Engineer: This site poses a charge problem. The target, a DUF4258 domain-containing protein from the Terrabacteria group, offers a surface rich in arginine and lysine, but an acidic residue, a histidine and some greasy patches sit among them. A binder has to pair with the positive charges without neglecting the rest. The binder is an antibody Fv with heavy chain HC and light chain LC, and residues are numbered sequentially along each chain.
Target sequence: MVKPIYFSTHARERMLLRGAIENEVIIAIRSGNWQPAKQGKFSARAQFDFSNQSPINQQFYAYKAVKSIFTDAPEKIVVVTVNVYYFN
Starting binder: VH: EVQLVESGGGLVQPGGSLRLSCEASEITISSYYMNWVRQAPGKGLEWVSIIFTDGTTNYADSVKGRFTISRDNSKNTMYLQMNSLRAEDTAVYYCARNLGDIPLAFWGQGTLVTVSS VL: QSVLTQPPSVSAAPGQKVTISCSGSSSIDIWAQFSWYQQLPGTAPKLLIYDNNQRPSGIPDRFSGSKSGTSATLGITGLQTGDEADYYCGTEDDDTEAIVFGGGTKLTVL

Computed backbone of the complex, before any changes:
Amino acid sequence: MVKPIYFSTHARERMLLRGAIENEVIIAIRSGNWQPAKQGKFSARAQFDFSNQSPINQQFYAYKAVKSIFTDAPEKIVVVTVNVYYFN
Amino acid sequence: EVQLVESGGGLVQPGGSLRLSCEASEITISSYYMNWVRQAPGKGLEWVSIIFTDGTTNYADSVKGRFTISRDNSKNTMYLQMNSLRAEDTAVYYCARNLGDIPLAFWGQGTLVTVSS
Amino acid sequence: QSVLTQPPSVSAAPGQKVTISCSGSSSIDIWAQFSWYQQLPGTAPKLLIYDNNQRPSGIPDRFSGSKSGTSATLGITGLQTGDEADYYCGTEDDDTEAIVFGGGTKLTVL
């Protein structure tokens, strides 16, 4: 059984504001390409086809990248915040 | 028109404490990410702290352990409790409000804190 | 060394165009989003540009922003004496969500 991933209230709010969904964050974390983040946390990112309007500025972009900042505890992963970058 | 009004600045000795207030009008402060940003005389802007809508907080390394951001929703007021003050904390302190993901969209006029013997 | 580096000053004549650069260090994410703030003498800062190139309501279109890699540029056309101010770039630290500011650029309109 894989380690469960939980989302903090703050992370869920950032996801709504920035246009990420849980499955995108899970894909990024499960990719296994973790980098160190500040304060003992980790980051993981993934790129997705998007071809839509960004919720931030309403401009059209072909792609987005989802970056998650999370803690890795013995029994669980907790997503602390999420960033989304839109590009062509 | 939304206004943010800081108060509580003044002269304080090194090692002392001071609490700044930021009172908001026409908005509910707990619905927005709220920040403190400071500017030492003749210097640039330095971000100090943020309080998020869920009440979690973050701080610049230069103030961690000494400063505490908080809010009182019944008074629609954000606070910055500053302890163990140092000369380098001398600055104008601004409160600033994010608008969703838009950073520092609205600013108060600032309150001066001077830390001097 | 600063994470965001701006020239200390720039100048141009009324009616002309000026650009202000903001160079990110190697620590800046290639996908960083930049904001710009204007601080008129004796006043609080004001947001001019967010998300690299977006103007909030009330900012005239003679102010523009762009991004190339980890660097950002503020453009101001049709310079007016009232544009004389300090200009700061900023970006969010992805890990902490803190705002990192550039050192500021003083614009003189001569």

Analyst: The structures and outcomes here are all computed, not measured, so experiments could disagree. In the starting model, HC Asp101 and LC Glu92 pair with target Arg14 and Arg18, while LC Asp93, Asp94 and Asp95 face target Lys38 and Lys67. HC Tyr33 and Thr53 reach target Glu13. This design is the first baseline.

Engineer: Trial 1 is LC D94R. Asp94 forms a salt bridge with target Lys67, hydrogen-bonds Tyr85 and packs against Asn83. I'm worried this change might wreck binding. Should I be?

Analyst: Yes, binding is predicted to worsen, so the baseline stays. Arg94 still packs against target Asn83 but now sits near Arg18. Swapping an attraction for a repulsion is the likely reason.

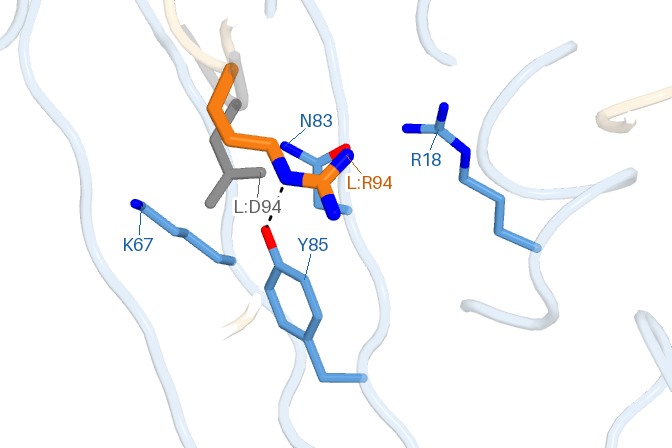
LC D94R with target Arg18, Lys67, Asn83 and Tyr85; the old side chain is gray, the new one orange and the target blue. The close-ups each come from a single predicted structure, whose polar contacts are dashed; only those that persist from model to model count as bonds in the text.

Engineer: Trial 2 is LC Q54M + D95E. Gln54 packs on target Asn57. Asp95 packs on Ala37 and Lys38, hydrogen-bonds the backbone of Lys38 and pairs with Lys67. Is the interaction with the target likely to be reinforced?

Analyst: Yes, likely reinforced, and this becomes the baseline. Met54 still packs on target Asn57. Glu95 keeps every contact Asp95 had and adds Ile69, perhaps because its side chain is longer. The trial can't divide the credit between the two changes.

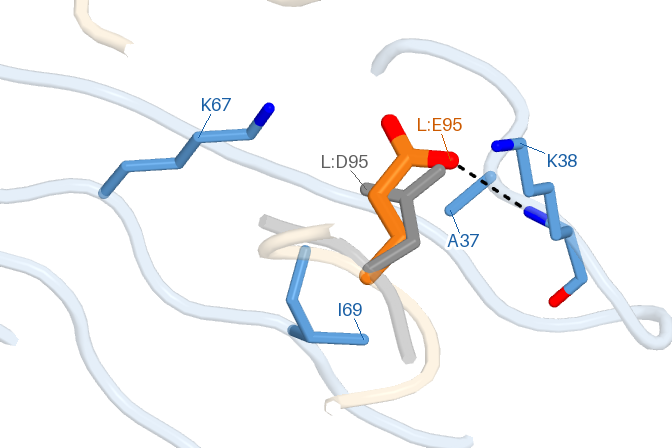
LC D95E with target Ala37, Lys38, Lys67 and Ile69.

Engineer: Trial 3 is HC T53A + D101W. Thr53 hydrogen-bonds and packs against target Glu13; Asp101 forms salt bridges with Arg14 and Arg18. Does this push the predicted affinity up or down?

Analyst: Down, and by a wide margin, so the baseline stays. Ala53 only grazes target Glu13. Trp101 gains Leu17, Pro55 and Ile56 and still packs on Arg18, but it has no charge to offer the arginines. That loss probably hurts, though the pair leaves each change's share unknown.

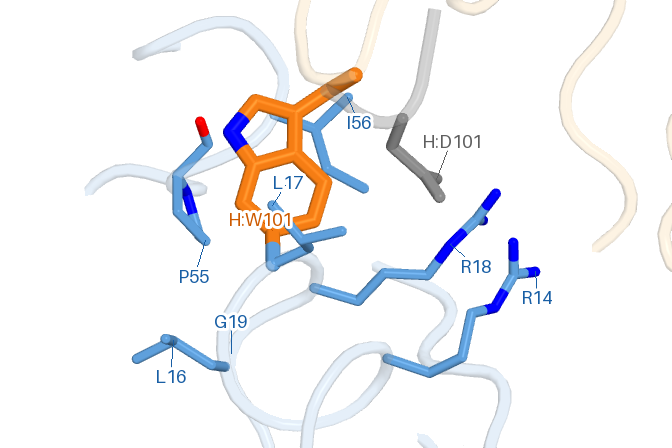
HC D101W with target Arg14, Leu16, Leu17, Arg18, Gly19, Pro55 and Ile56.

Engineer: Trial 4 is LC Q33R. Gln33 packs on target Tyr85. This puts a positive charge into a basic neighborhood. Should I be worried?

Analyst: No, it is predicted to enhance binding, and it becomes the baseline. Arg33 does sit near target Arg18, a like charge, but it also hydrogen-bonds Asn83. That new polar contact may outweigh the repulsion; the contacts alone don't prove it.

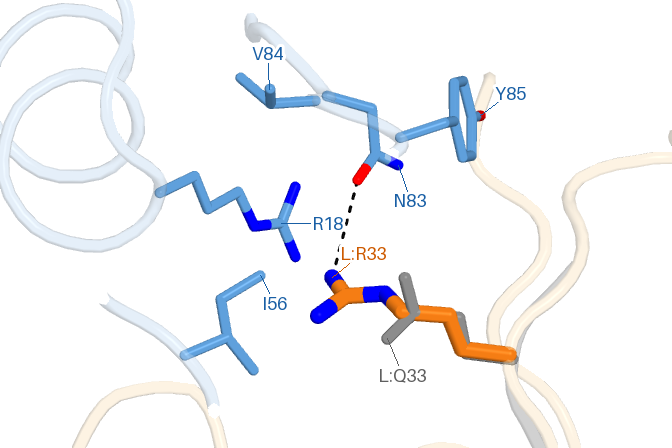
LC Q33R with target Arg18, Ile56, Asn83, Val84 and Tyr85.

Engineer: Trial 5 is HC N58K + LC D51P. Asn58 has no steady contact with the target. Asp51 packs on target Ile56 and hydrogen-bonds Asn57. Is the interaction likely to be reinforced?

Analyst: Yes, likely reinforced, and the pair enters the baseline. Lys58 merely grazes target Gln39. Pro51 gives up the Asn57 bond but stays against Ile56, where LC Arg33 now packs too. A nonpolar side chain may suit Ile56 better than an acid, though the two changes aren't separated.

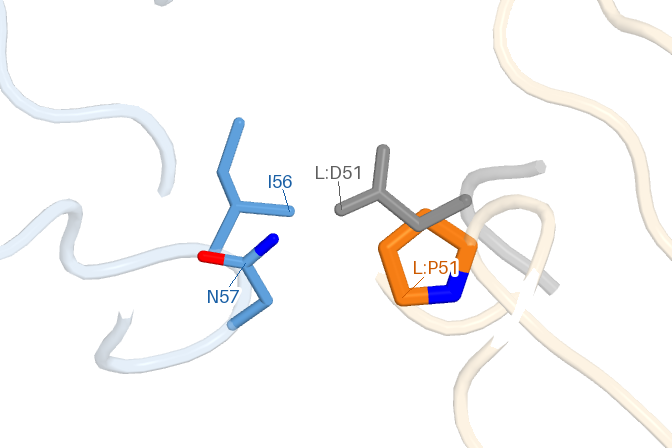
LC D51P with target Ile56 and Asn57.

Engineer: Trial 6 is LC P51D + E97D. Pro51 packs on target Ile56. Glu97 hydrogen-bonds and packs against His10 and Thr81, and pairs with Arg14. Is predicted affinity pushed up or down?

Analyst: Down, steeply; the baseline stays. Asp51 regains its hydrogen bond to target Asn57. Asp97 keeps the His10 bond and the Arg14 salt bridge but loses Thr81 altogether, probably because it is shorter. The blame can't be split cleanly.

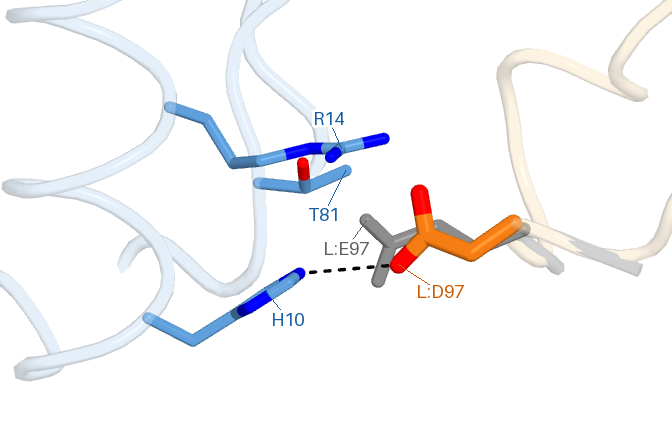
LC E97D with target His10, Arg14 and Thr81.

Engineer: Trial 7 is LC P51D + E95D. Pro51 packs on target Ile56; Glu95 packs on Ala37, Lys38 and Ile69, bonds to the Lys38 backbone and pairs with Lys67. Might this wreck binding?

Analyst: Binding is predicted to worsen, yes, and the baseline stays. Asp51 bonds to target Asn57 but no longer packs on Ile56. Asp95 keeps its polar contacts and loses Ile69. Less nonpolar contact at both positions is a plausible cause.

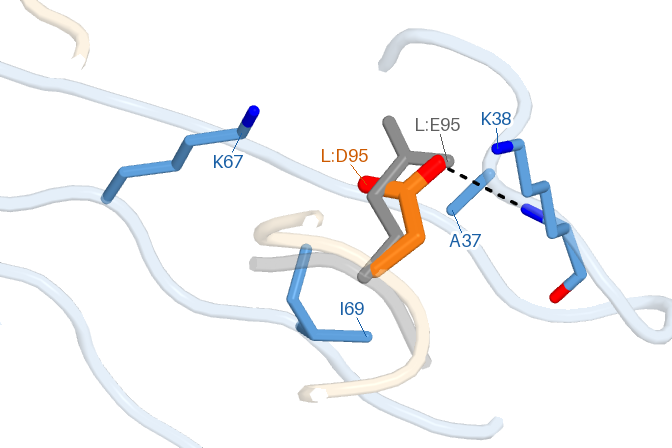
LC E95D with target Ala37, Lys38, Lys67 and Ile69.

Engineer: Trial 8 is HC D101Q + LC P51L. Asp101 pairs with target Arg14 and Arg18 and packs on Leu17; Pro51 packs on Ile56. Is the interaction likely to be reinforced?

Analyst: No, likely undermined, and badly. The baseline stays. Gln101 bonds to the backbone of target Leu17 and adds Ile56, while Leu51 still packs on Ile56. What is missing is the negative charge facing the arginines, the likeliest culprit in this pair.

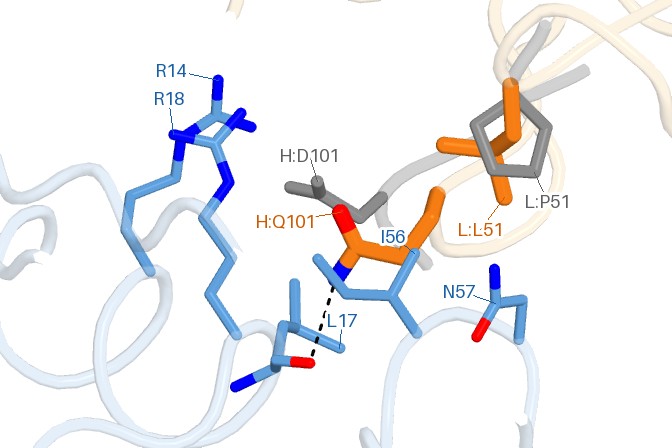
HC D101Q and LC P51L with target Arg14, Leu17, Arg18, Ile56 and Asn57.

Engineer: Trial 9 is HC G100I. Gly100 only skims target Leu17. Does the larger side chain push predicted affinity up or down?

Analyst: Down, by a large step, so the baseline stays. Ile100 also just skims target Leu17. Elsewhere, HC Asp54 stops packing on His10 and LC Pro51 on Ile56. These contacts don't fully explain so large a drop; the added bulk may disturb the loop.

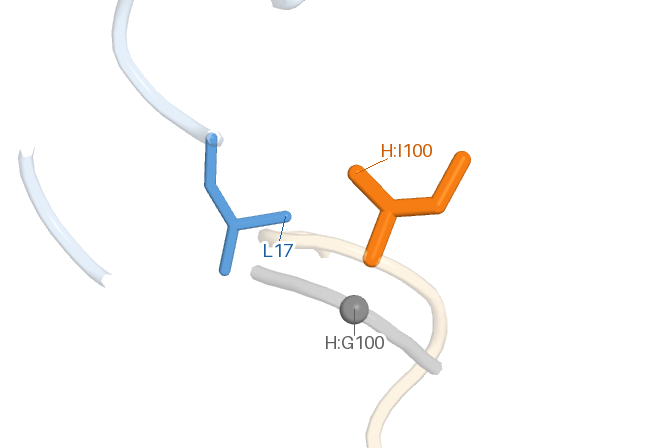
HC G100I with target Leu17.

Engineer: Trial 10 is LC E97N. Glu97 bonds to target His10 and Thr81 and pairs with Arg14. Asparagine stays polar but is shorter and uncharged. Should I be worried?

Analyst: Yes, binding is predicted to worsen greatly, and the baseline stays. The model finds no dependable placement for this variant, so its new contacts can't be read. Losing the charge opposite target Arg14 is a reasonable suspect.

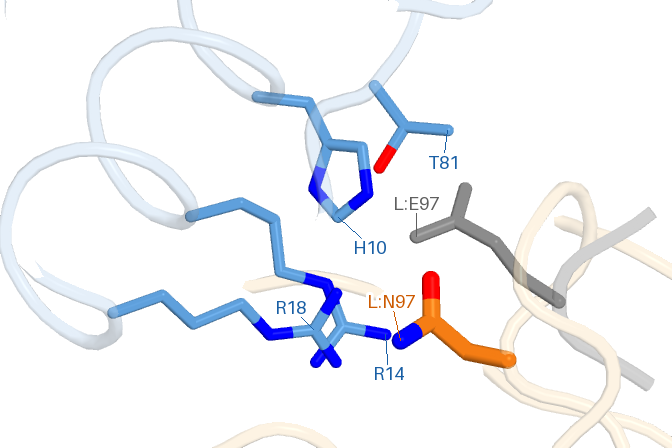
LC E97N, laid onto the earlier design's pose, with target His10, Arg14, Arg18 and Thr81.

Engineer: Trial 11 is HC D101E + LC R33W. Asp101 pairs with target Arg14 and Arg18. Arg33 packs on Ile56 and bonds to Asn83 and, through its own side chain, the Val84 backbone. Is the interaction likely to be reinforced?

Analyst: No, it is likely left about as it is, so the baseline stays. Glu101 keeps both salt bridges and adds target Ile56. Trp33 trades its hydrogen bonds for packing on Ile56, Asn57, Tyr61 and Tyr86. Those gains and losses may roughly cancel.

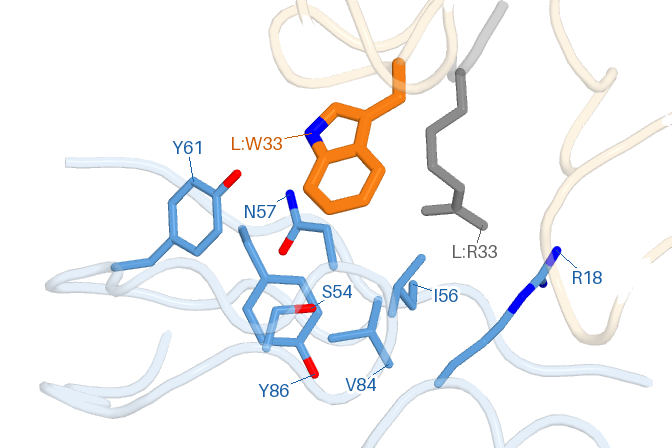
LC R33W with target Arg18, Ser54, Ile56, Asn57, Tyr61, Val84 and Tyr86.

Engineer: Trial 12 is LC R33Q + E95D. Arg33 touches target Ile56, Asn83 and Val84; Glu95 packs on Ala37, Lys38 and Ile69, bonds to the Lys38 backbone and pairs with Lys67. Up or down for predicted affinity?

Analyst: Down, and the baseline stays. Gln33 only brushes target Val84 and Tyr85. Asp95 holds on to Ala37 and Lys38 but loses Ile69 and the Lys67 salt bridge. Shorter side chains at both positions probably reach less, and their effects can't be separated.

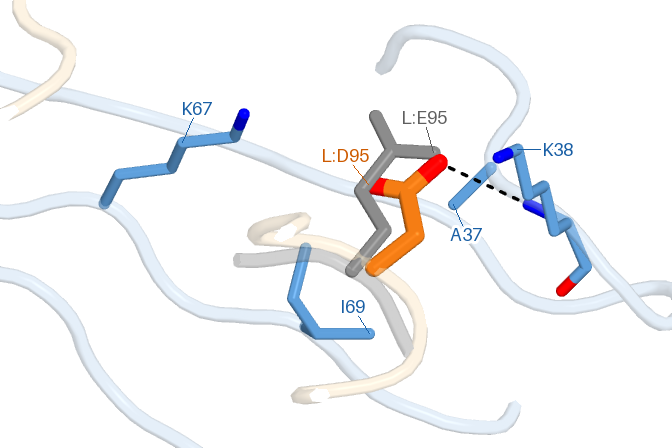
LC E95D with target Ala37, Lys38, Lys67 and Ile69.

Engineer: Trial 13 is HC F52M + LC M54L. Phe52 packs on target His10, and Met54 on Asn57. All four side chains are nonpolar. Any reason to worry?

Analyst: Yes, a sharp worsening is predicted, and the baseline stays. Met52 still packs on target His10, and Leu54 adds Ile56. Yet HC Thr53 loses its bond to Glu13, and HC Asp54 its bond to the His10 backbone. Losing the aromatic ring at 52 may matter, but the pair doesn't isolate it.

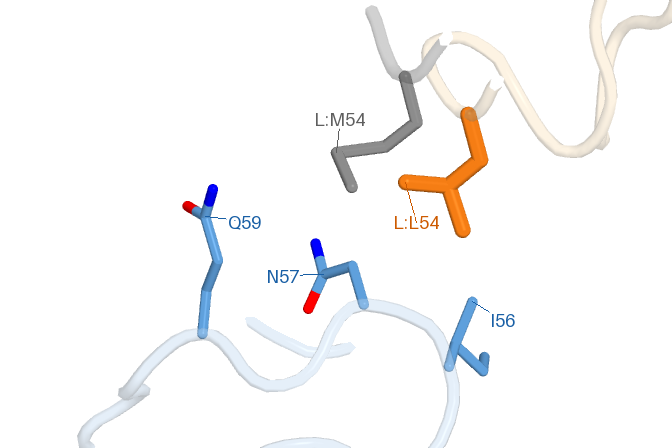
LC M54L with target Ile56, Asn57 and Gln59.

Engineer: Trial 14 is LC E97P. Glu97 bonds to target His10 and Thr81 and pairs with Arg14. Is proline likely to reinforce the interaction?

Analyst: No, likely undermined, again by a large amount. The baseline stays. The predicted placement is too uncertain to read contacts from. Proline has neither charge nor a polar side chain to replace what Glu97 offers, which fits the drop.

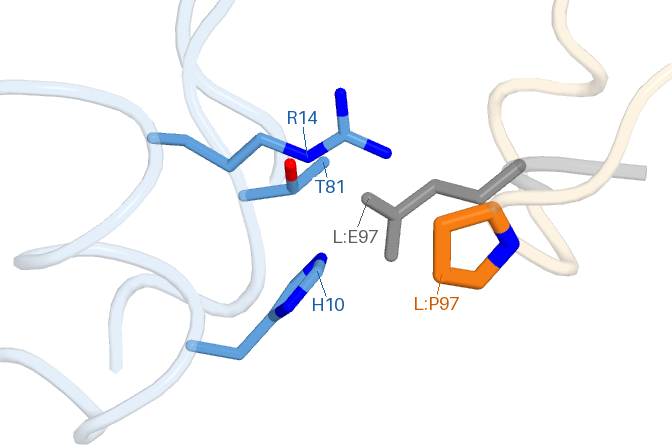
LC E97P with target His10, Arg14 and Thr81.

Engineer: Trial 15 is HC D54S. Asp54 packs on target Thr9 and His10 and bonds to the His10 backbone. Which way does serine push predicted affinity?

Analyst: Neither direction, it seems, so the baseline stays. Ser54 only skims target Thr9, His10 and Glu13. Asp54's contacts may therefore contribute little overall, despite looking useful.

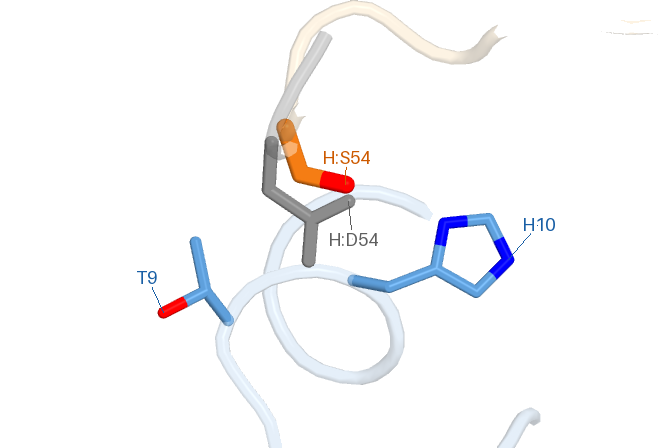
HC D54S with target Thr9 and His10.

Engineer: Trial 16 is HC Y33L + D101Q. Tyr33 packs on target His10 and Arg14 and bonds to Glu13; Asp101 pairs with Arg14 and Arg18. Could this wreck binding?

Analyst: It could: binding is predicted to worsen severely, and the baseline stays. Leu33 barely reaches target Arg14 and can't hydrogen-bond Glu13. Gln101 bonds to the Leu17 backbone but lacks the charge for the arginines. Both losses probably count, in unknown proportion.

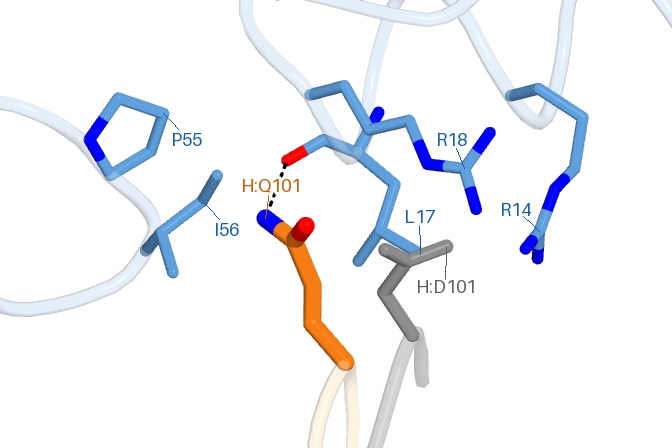
HC D101Q with target Arg14, Leu17, Arg18, Pro55 and Ile56.

Engineer: Trial 17 is LC R33S + D94W. Arg33 touches target Ile56, Asn83 and Val84; Asp94 pairs with Lys67 and packs on Asn83. Is the interaction likely to be reinforced?

Analyst: No, likely undermined, and heavily; the baseline stays. Ser33 has no steady contact with the target. Trp94 packs on target Lys67, Ser68, Ile69 and Asn83 but can't form the salt bridge. Packing apparently doesn't make up for the polar contacts lost across the pair.

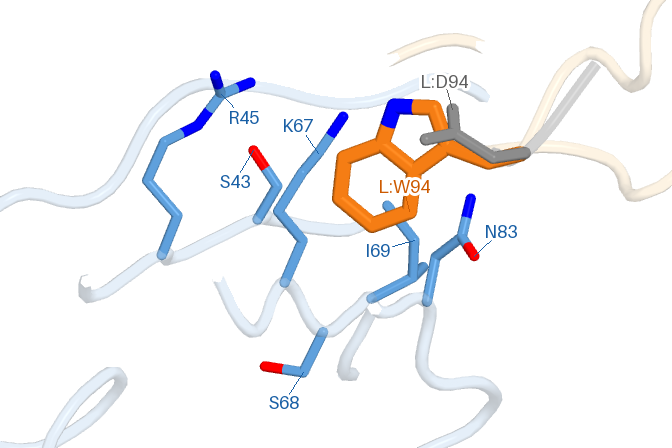
LC D94W with target Ser43, Arg45, Lys67, Ser68, Ile69 and Asn83.

Engineer: Trial 18 is HC D101E + LC E95S. Asp101 pairs with target Arg14 and Arg18. Glu95 pairs with Lys67, bonds to the Lys38 backbone and packs on Ala37, Lys38 and Ile69. Up or down for predicted affinity?

Analyst: Down, and the baseline stays. Glu101 keeps both salt bridges and adds target Ile56. Ser95 keeps only its Lys38 contacts. The lost charge opposite Lys67 is the likelier cause, since Glu101 also appeared in a trial that held level, but neither change was tested alone.

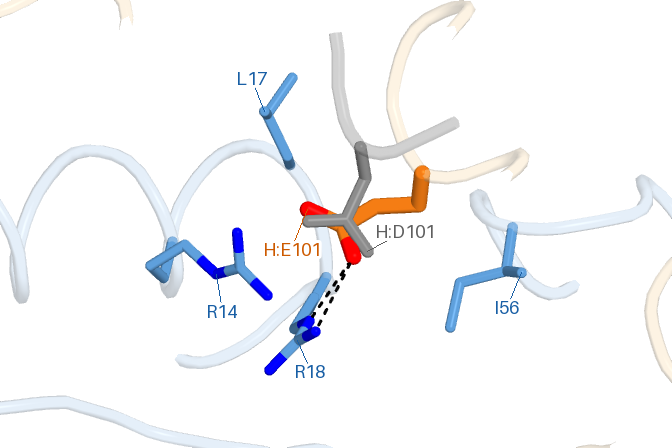
HC D101E with target Arg14, Leu17, Arg18 and Ile56.

Engineer: So which design is the overall best?

Analyst: The baseline set in trial 5, carrying HC N58K and LC Q33R + D51P + Q54M + D95E. It is predicted to be far better than the start.
Final binder: VH: EVQLVESGGGLVQPGGSLRLSCEASEITISSYYMNWVRQAPGKGLEWVSIIFTDGTTKYADSVKGRFTISRDNSKNTMYLQMNSLRAEDTAVYYCARNLGDIPLAFWGQGTLVTVSS VL: QSVLTQPPSVSAAPGQKVTISCSGSSSIDIWARFSWYQQLPGTAPKLLIYPNNMRPSGIPDRFSGSKSGTSATLGITGLQTGDEADYYCGTEDDETEAIVFGGGTKLTVL

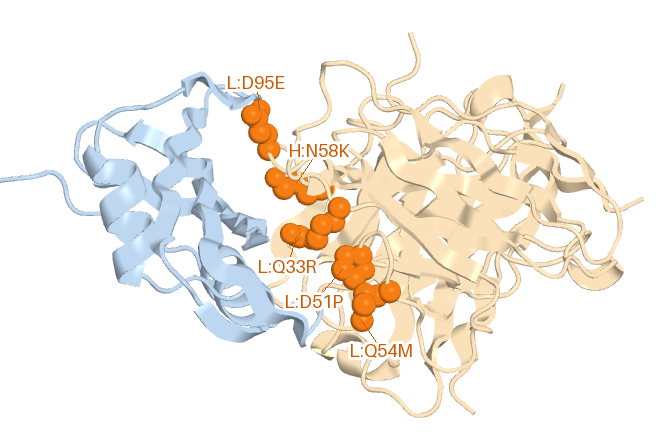
The whole final complex, target pale blue and binder pale orange, with the side chains that differ from the start as orange spheres.

Engineer: What does this target want from a binder?

Analyst: Above all, the predictions favor acids facing its basic residues. LC 97 wants glutamate: asparagine and proline each fail alone, and aspartate does badly in a pair. HC 101 wants an acid for target Arg14 and Arg18; aspartate is the safe choice, glutamate looks tolerable, and glutamine and tryptophan appear only in losing pairs. LC 94 favors aspartate for Lys67, with arginine clearly worse on its own. LC 95 favors glutamate, long enough to reach both Lys67 and Ile69, though every test there came with another change.

Around that core, LC 33 favors arginine over glutamine, so one well-placed positive charge is acceptable, and tryptophan may be too. LC 51 seems to suit proline beside Ile56, and HC 33 and 52 seem to suit tyrosine and phenylalanine, all on paired evidence. HC 100 should stay glycine, while HC 54 tolerates serine. What to avoid is trading a salt bridge for bulk or grease, shortening the glutamates, or crowding HC 100.